Nanobody mutations against a hemerythrin-like protein

The target, a hemerythrin-like metal-binding protein from Eubacteriales: MFDFKFDWDESLNVGIPFIDEQHQELFSIGRKLEQEILTQCMNADEKYLLKLLCEIREYVTYHFYEEEKLIKELNPHLFEKHKNEHDQFIAWVNSINCGELLQNPQKKLKEIKEGLQKWVFEHILIEDRQVLLVGIESMI

The starting nanobody: QVQLVETGGGLVQPGGSLRLSCTASGFPVRLYIMTWYRQAPGKQRELVAVIERDPDRTNYTDSVRGRFTISRDNTKNMVYLQMNSLKPEDTAVYYCNVLLTDSWGQGTQVTVSS

This is the structural model for those sequences.
Amino acid sequence: MFDFKFDWDESLNVGIPFIDEQHQELFSIGRKLEQEILTQCMNADEKYLLKLLCEIREYVTYHFYEEEKLIKELNPHLFEKHKNEHDQFIAWVNSINCGELLQNPQKKLKEIKEGLQKWVFEHILIEDRQVLLVGIESMI
Amino acid sequence: QVQLVETGGGLVQPGGSLRLSCTASGFPVRLYIMTWYRQAPGKQRELVAVIERDPDRTNYTDSVRGRFTISRDNTKNMVYLQMNSLKPEDTAVYYCNVLLTDSWGQGTQVTVSS
Repeated sequence: MFDFKFDWDESLNVGIPFIDEQHQELFSIGRKLEQEILTQCMNADEKYLLKLLCEIREYVTYHFYEEEKLIKELNPHLFEKHKNEHDQFIAWVNSINCGELLQNPQKKLKEIKEGLQKWVFEHILIEDRQVLLVGIESMI
Repeated sequence: QVQLVETGGGLVQPGGSLRLSCTASGFPVRLYIMTWYRQAPGKQRELVAVIERDPDRTNYTDSVRGRFTISRDNTKNMVYLQMNSLKPEDTAVYYCNVLLTDSWGQGTQVTVSS
């Protein structure tokens, strides 16, 4: 099956504005990866590649921090499980070797895209939606 | 500009009914979970009703369950609160909002008094 495109669609909204905006930004970052891979990194110099990696690390960390605060408030029974999953993904993103990225950008960006794509489908679109919507019922 | 305008409040006798309307502009309500809150004098604002993007998924605080009905009309960009069997303790300013958003309109006053 042809894989995932980082194309945002309004049906992916959870219904919480700051979460939906952050999910959209994650898709935008994933789209940058797809575009560089499709152009075979033809115009991506070393400074751009490192900036892209930095953007991924910073935004994933920011998004997880914001989401964890909300999960702790709305569904505290699942907070530790979600935080542990977040910490594992952050550890993976931080383990990406900058030297390997600069030596073989096409290969390394594909690995990064595949990891981000897997995470987005398994965690952000499926698990986060379930945890946040169940937690909203408990607010009332 | 993002804006929520509440209307339909008024003075009503106990046992009466009112229908509140929330008109949204600057954003489509269909994308969001919508809420009604109320604030009685000297009290904290409290969540009253929630409607999810699926309009059949609604919930209510216990004190209004069975008496109040939240609904949405996504084509008109509006949210409603039908309030039946009103009691003096329902007296409050009522606000609509997007869930977990700290941007409030002026609200609409509901007064239930004999």

The site combines a loop, N13 to I16, with nearby helical residues, including nonpolar P17, L70, L133, I136 and M139 and acidic E10 and E137. All structures and outcomes here are computed, and real binding may differ. Numbering is sequential along each chain, with no antibody scheme. Mutated residues are the nanobody's, and the residues they touch are the target's.

1. Q: CDR3's L100 packs against I16 and L70. Is L100F a predicted improvement or a regression from the start? A: An improvement, and it becomes the running best. F100 keeps both contacts and adds L74 and M139, so the ring probably covers more of this nonpolar patch.

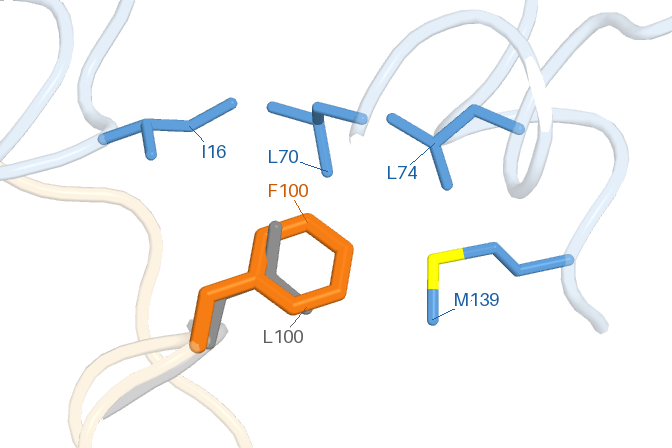
L100F beside I16, L70, L74 and M139, with the old side chain gray, the new one orange and the target's residues blue. These views use one predicted model apiece and draw its polar contacts as dashes; the text follows the consensus of the predictions, so the two can differ.

2. Q: CDR1's I33 rests on G15, and their backbones share a hydrogen bond. Should I33T be avoided? A: Yes, predicted binding drops sharply, and no reliable pose emerges. Threonine has the same backbone groups, which suggests that isoleucine's nonpolar bulk matters.

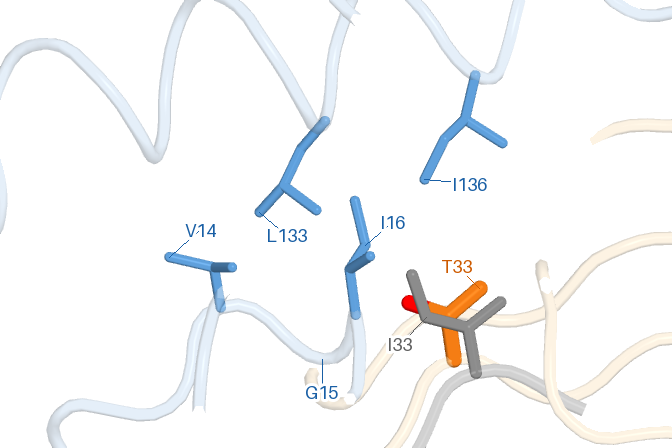
I33T near V14, G15, I16, L133 and I136.

3. Q: CDR2's R53 hydrogen-bonds to the backbones of E10 and N13 and packs against N13 and G15. Is predicted binding better after R53K, or not? A: Not better; about unchanged, so R53 stays. K53 keeps only the N13 contacts, suggesting that the others are dispensable.

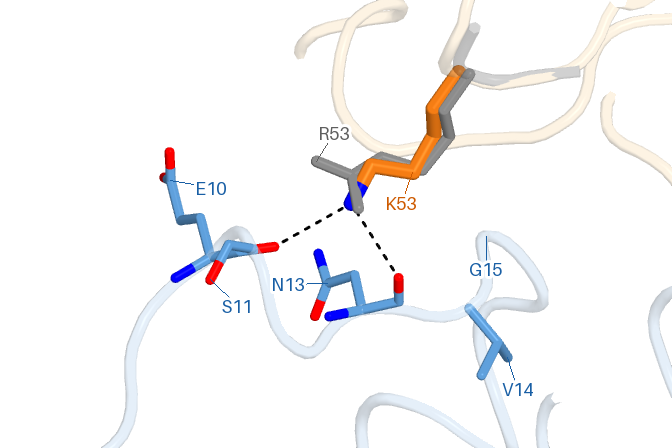
R53K near E10, N13 and G15.

4. Q: CDR2's N59 hydrogen-bonds to the E137 backbone and touches I140. Does N59K improve or weaken predicted binding? A: It improves it, and is kept. K59 trades the hydrogen bond for packing against E137 and still touches I140. Its positive charge may suit the acidic neighbor, though no salt bridge appears.

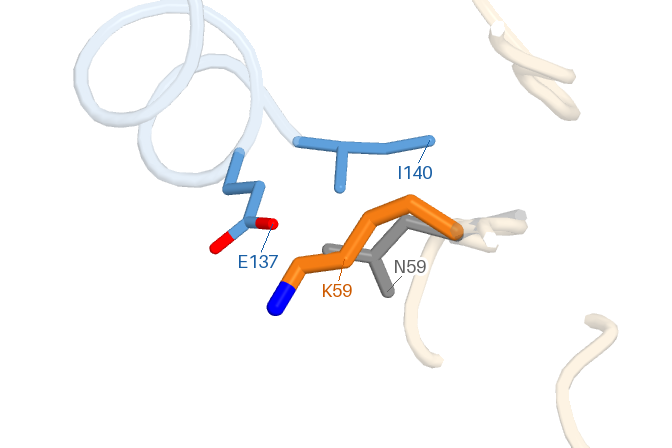
N59K beside E137 and I140.

5. Q: In CDR2, E52 lies near the like-charged E137, R53 grips the loop at N13, and K59 touches E137 and I140. Should E52R+R53Y+K59I be avoided? A: Yes, predicted binding falls steeply. Yet R52 gains L133 and a salt bridge to E137, Y53 holds N13 while touching V14 and G15, and I59 keeps lysine's partners. These contacts do not explain the loss, and no single mutation can be blamed.

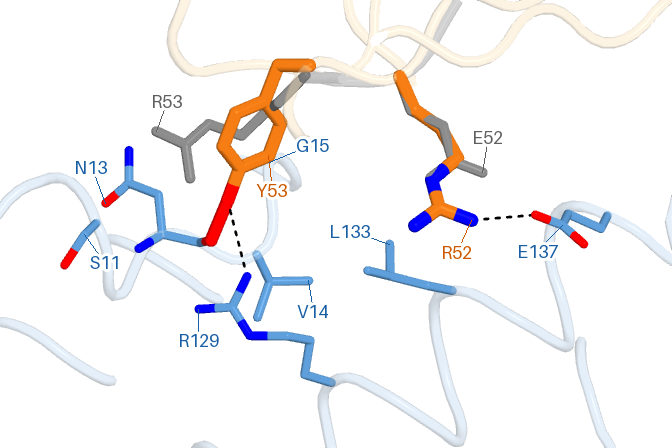
R53Y and E52R near N13, V14, G15, L133 and E137.

6. Q: E52 still sits near E137. Is predicted binding better after E52T, or not? A: It is worse. T52 removes the like-charge pairing and touches L133, while R53 loses E10 and G15. Those losses were tolerated in round 3, so the cause is unclear.

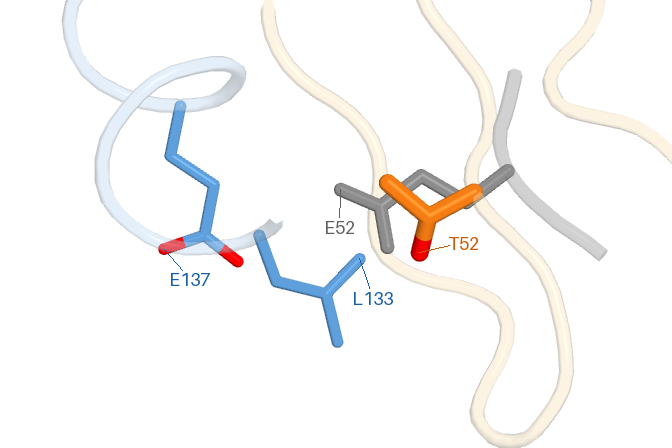
E52T beside L133 and E137.

7. Q: E52 neighbors E137, CDR3's L99 touches I136 and M139, and F100 covers I16, L70, L74 and M139. Is E52T+L99V+F100L a predicted improvement or a regression? A: An improvement, and all three carry forward. T52 only grazes E137, V99 touches I16 and I136, and L100 meets I16, L70, I136 and M139. I33 also reaches I136. Since E52T alone hurts and F100L undoes an earlier gain, the benefit may lie in L99V or in the combination.

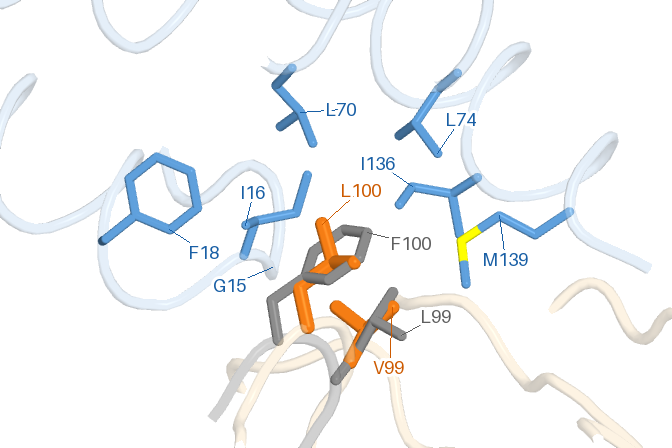
F100L and L99V near I16, L70, I136 and M139.

8. Q: CDR3's T101 just brushes P17. Should T101F be avoided? A: Yes, predicted binding drops. F101 makes no more contact than threonine, and L31 loses a backbone hydrogen bond to N13. The ring may disturb the fit while adding no packing.

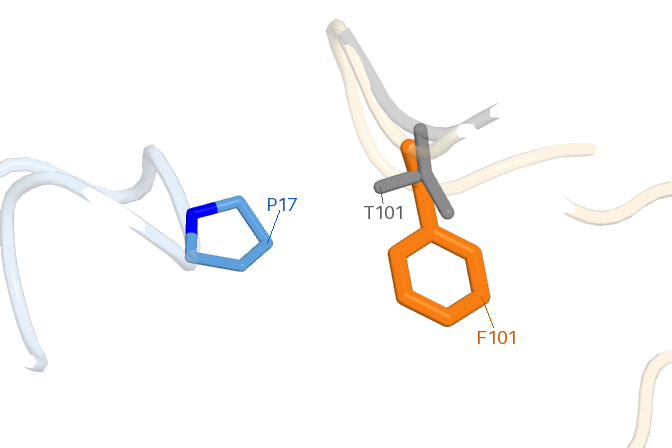
T101F beside P17.

9. Q: CDR1's L31 packs against E10 and has that backbone bond to N13. Is predicted binding better after L31K, or not? A: It is much worse. K31 still touches E10, but forms no salt bridge and loses the N13 bond. Leucine's nonpolar shape seems to matter more here than an opposite charge.

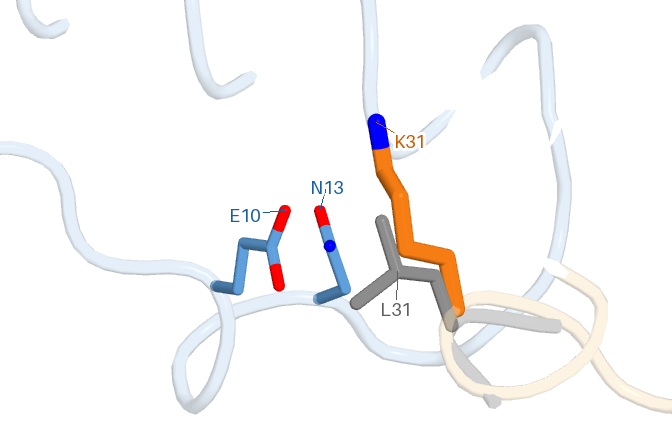
L31K beside E10 and N13.

10. Q: L100 contacts I16, L70, I136 and M139. Is L100G a predicted improvement or a regression? A: A large regression, with no dependable placement on the target. Glycine probably leaves the nonpolar patch uncovered and loosens CDR3.

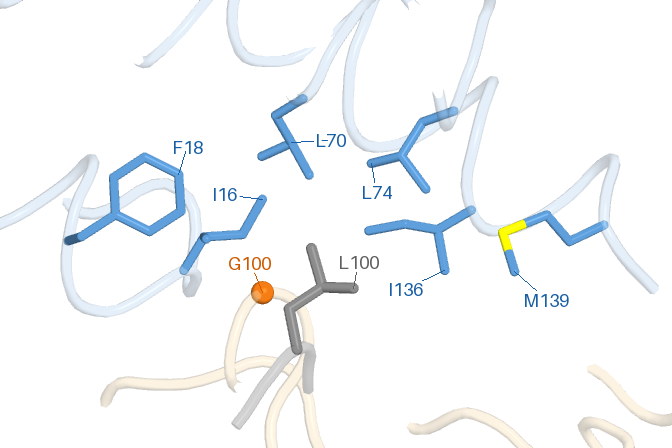
L100G near I16, L70, I136 and M139.

11. Q: In CDR1, L31 touches E10 and N13, Y32 touches G15 and P17, and I33 touches G15 and I136. Should L31M+Y32G+I33L be avoided? A: Yes, predicted binding plunges, and the docking becomes uncertain. Losing the tyrosine ring could be responsible, but so could either change of shape beside it.

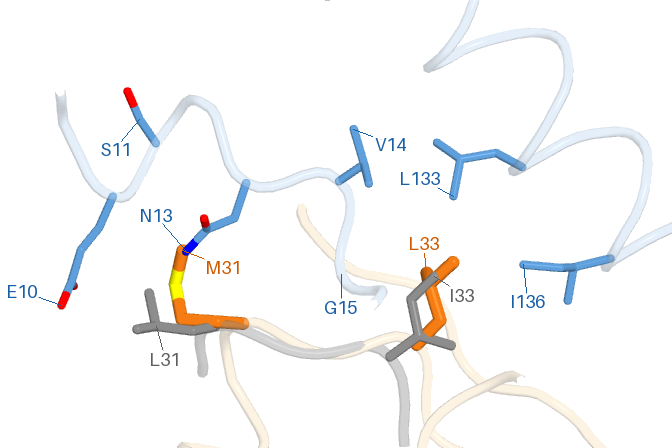
I33L and L31M near E10, N13, G15 and I136.

12. Q: L100 lies against I16, L70, I136 and M139. Is predicted binding better after L100D, or not? A: It is far worse, with no trustworthy pose. Burying a carboxylate among nonpolar side chains would likely cost it water without supplying a partner.

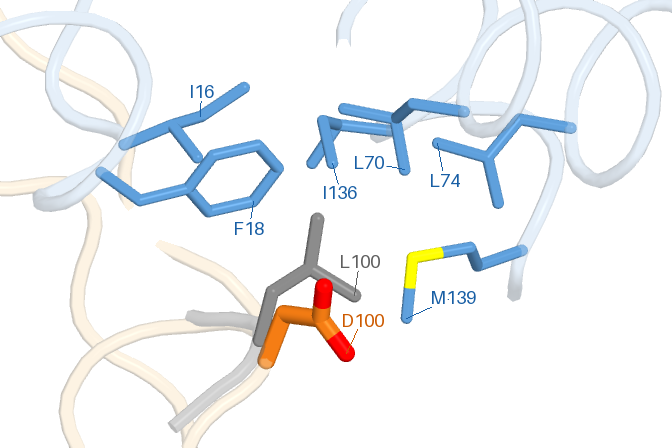
L100D, laid onto the earlier design's pose, near I16, L70, I136 and M139.

13. Q: CDR2's D56 makes no lasting contact with the target. Is D56N a predicted improvement or a regression? A: An improvement, and it joins the running best. N56 makes no lasting contact either, but R53 regains G15 and R57 reaches L133. Removing the charge may help these arginines settle, an indirect effect.

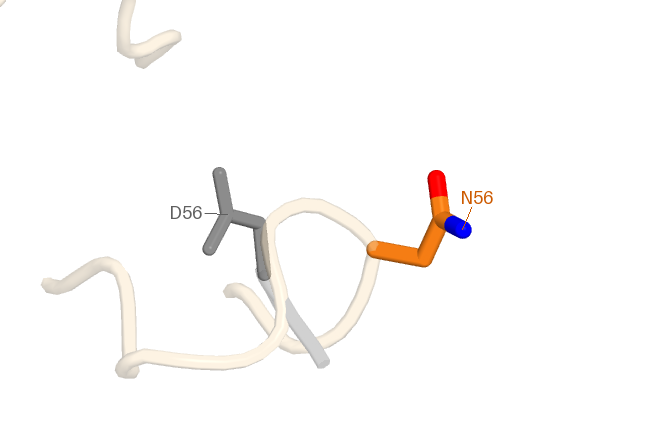
D56N, with no target residue close enough to draw.

14. Q: L31 touches E10, while Y32 and T101 both rest on P17. Should L31R+Y32Q+T101I be avoided? A: Yes, predicted binding drops heavily, and no convincing pose remains. A positive charge at 31 recalls round 9, and glutamine removes a ring from P17, but the effects cannot be separated.

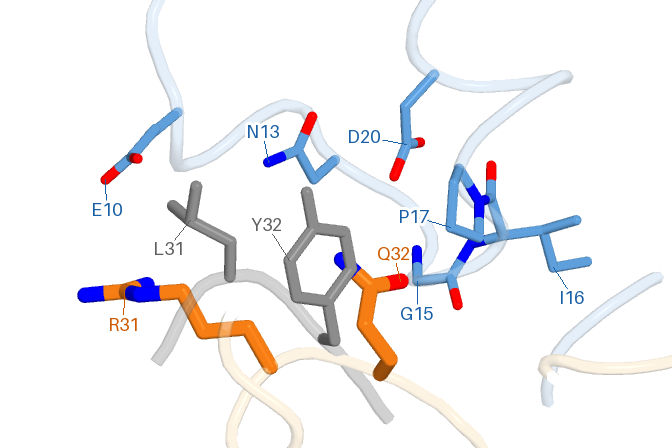
Y32Q and L31R near E10, G15 and P17.

15. Q: L31 touches E10, I33 touches G15 and I136, and CDR2's R57 packs against L133 and forms a salt bridge with E137. Is predicted binding better after L31V+I33R+R57K, or not? A: It is much worse, and the pose is unresolved. Arginine may fit poorly in the nonpolar seat at 33, though either other mutation could contribute.

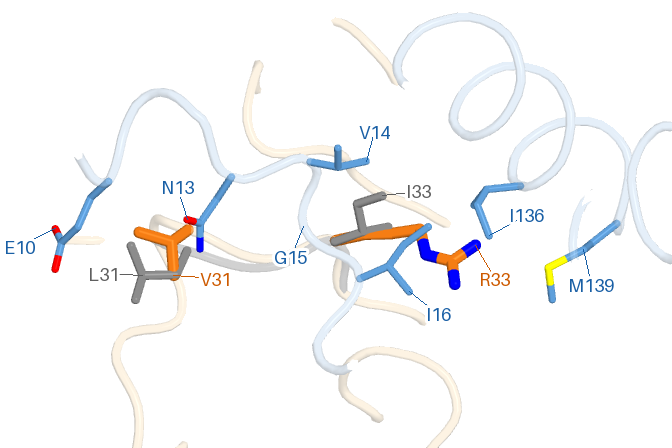
I33R and L31V, laid onto the earlier design's pose, near E10, G15 and I136.

16. Q: R57 holds L133 and E137. Is R57K alone a predicted improvement or a regression? A: A large regression. K57 loses L133 and the salt bridge, barely reaching E137. The charge is unchanged, so arginine's reach and broad, flat tip probably make the difference.

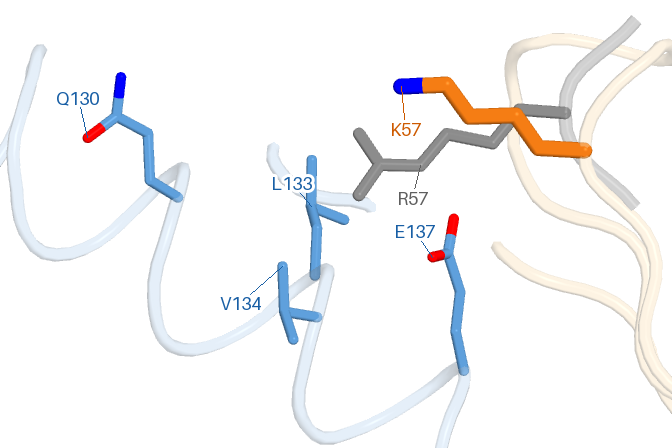
R57K near L133 and E137.

17. Q: L100 now packs against L70, I136 and M139. Should L100Y be avoided? A: Yes, predicted binding drops. Y100 spreads over I16, F18, L70, E73, L74 and I136 but gives up M139. Meanwhile R57 loses L133, K59 loses I140 and V99 loses I136. Phenylalanine helped earlier, so the hydroxyl or the changed neighbors may be the trouble, rather than the ring itself.

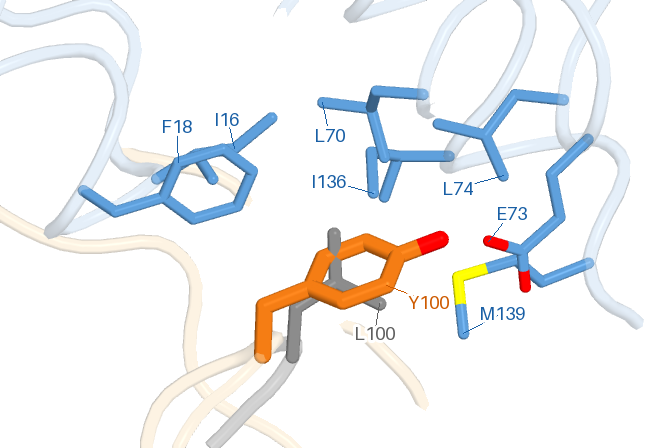
L100Y among I16, F18, L70, E73, L74 and I136.

The best design comes from round 13 and carries E52T+D56N+N59K+L99V. It has a confidently modelled interface and is predicted to bind far better than the start.

Its sequence: QVQLVETGGGLVQPGGSLRLSCTASGFPVRLYIMTWYRQAPGKQRELVAVITRDPNRTKYTDSVRGRFTISRDNTKNMVYLQMNSLKPEDTAVYYCNVVLTDSWGQGTQVTVSS

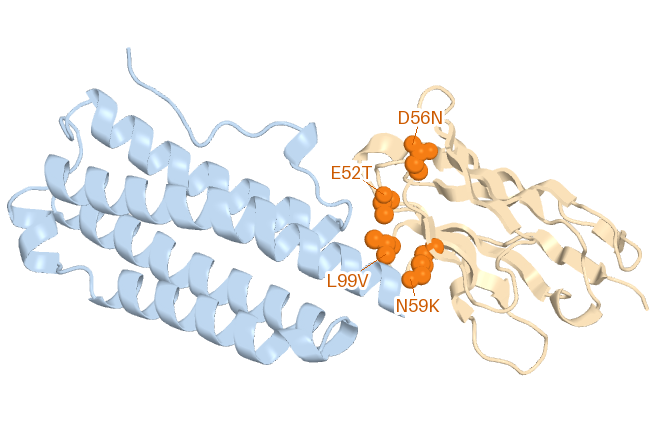
The final complex, with the target pale blue, the nanobody pale orange and side chains that differ from the start as orange spheres.

The predictions favor nonpolar cover for the target's I16, L70, I136 and M139. Nanobody position 100 needs a sizeable hydrophobic side chain: phenylalanine with L99, or leucine with V99 and T52. Along the target's E10 to P17 stretch, they favor keeping L31 and I33, with the backbone bond to G15. Y32 stays on P17, though it is never changed alone. Near the target's E137, they favor arginine at 57 and lysine at 59, with neutral asparagine at 56 away from direct contact. Position 53 accepts arginine or lysine.

They argue against glycine, aspartate or tyrosine at 100, threonine at 33, lysine at 31 or 57, phenylalanine at 101, and E52T on its own. Extra contacts, even a new salt bridge, do not guarantee better predicted binding.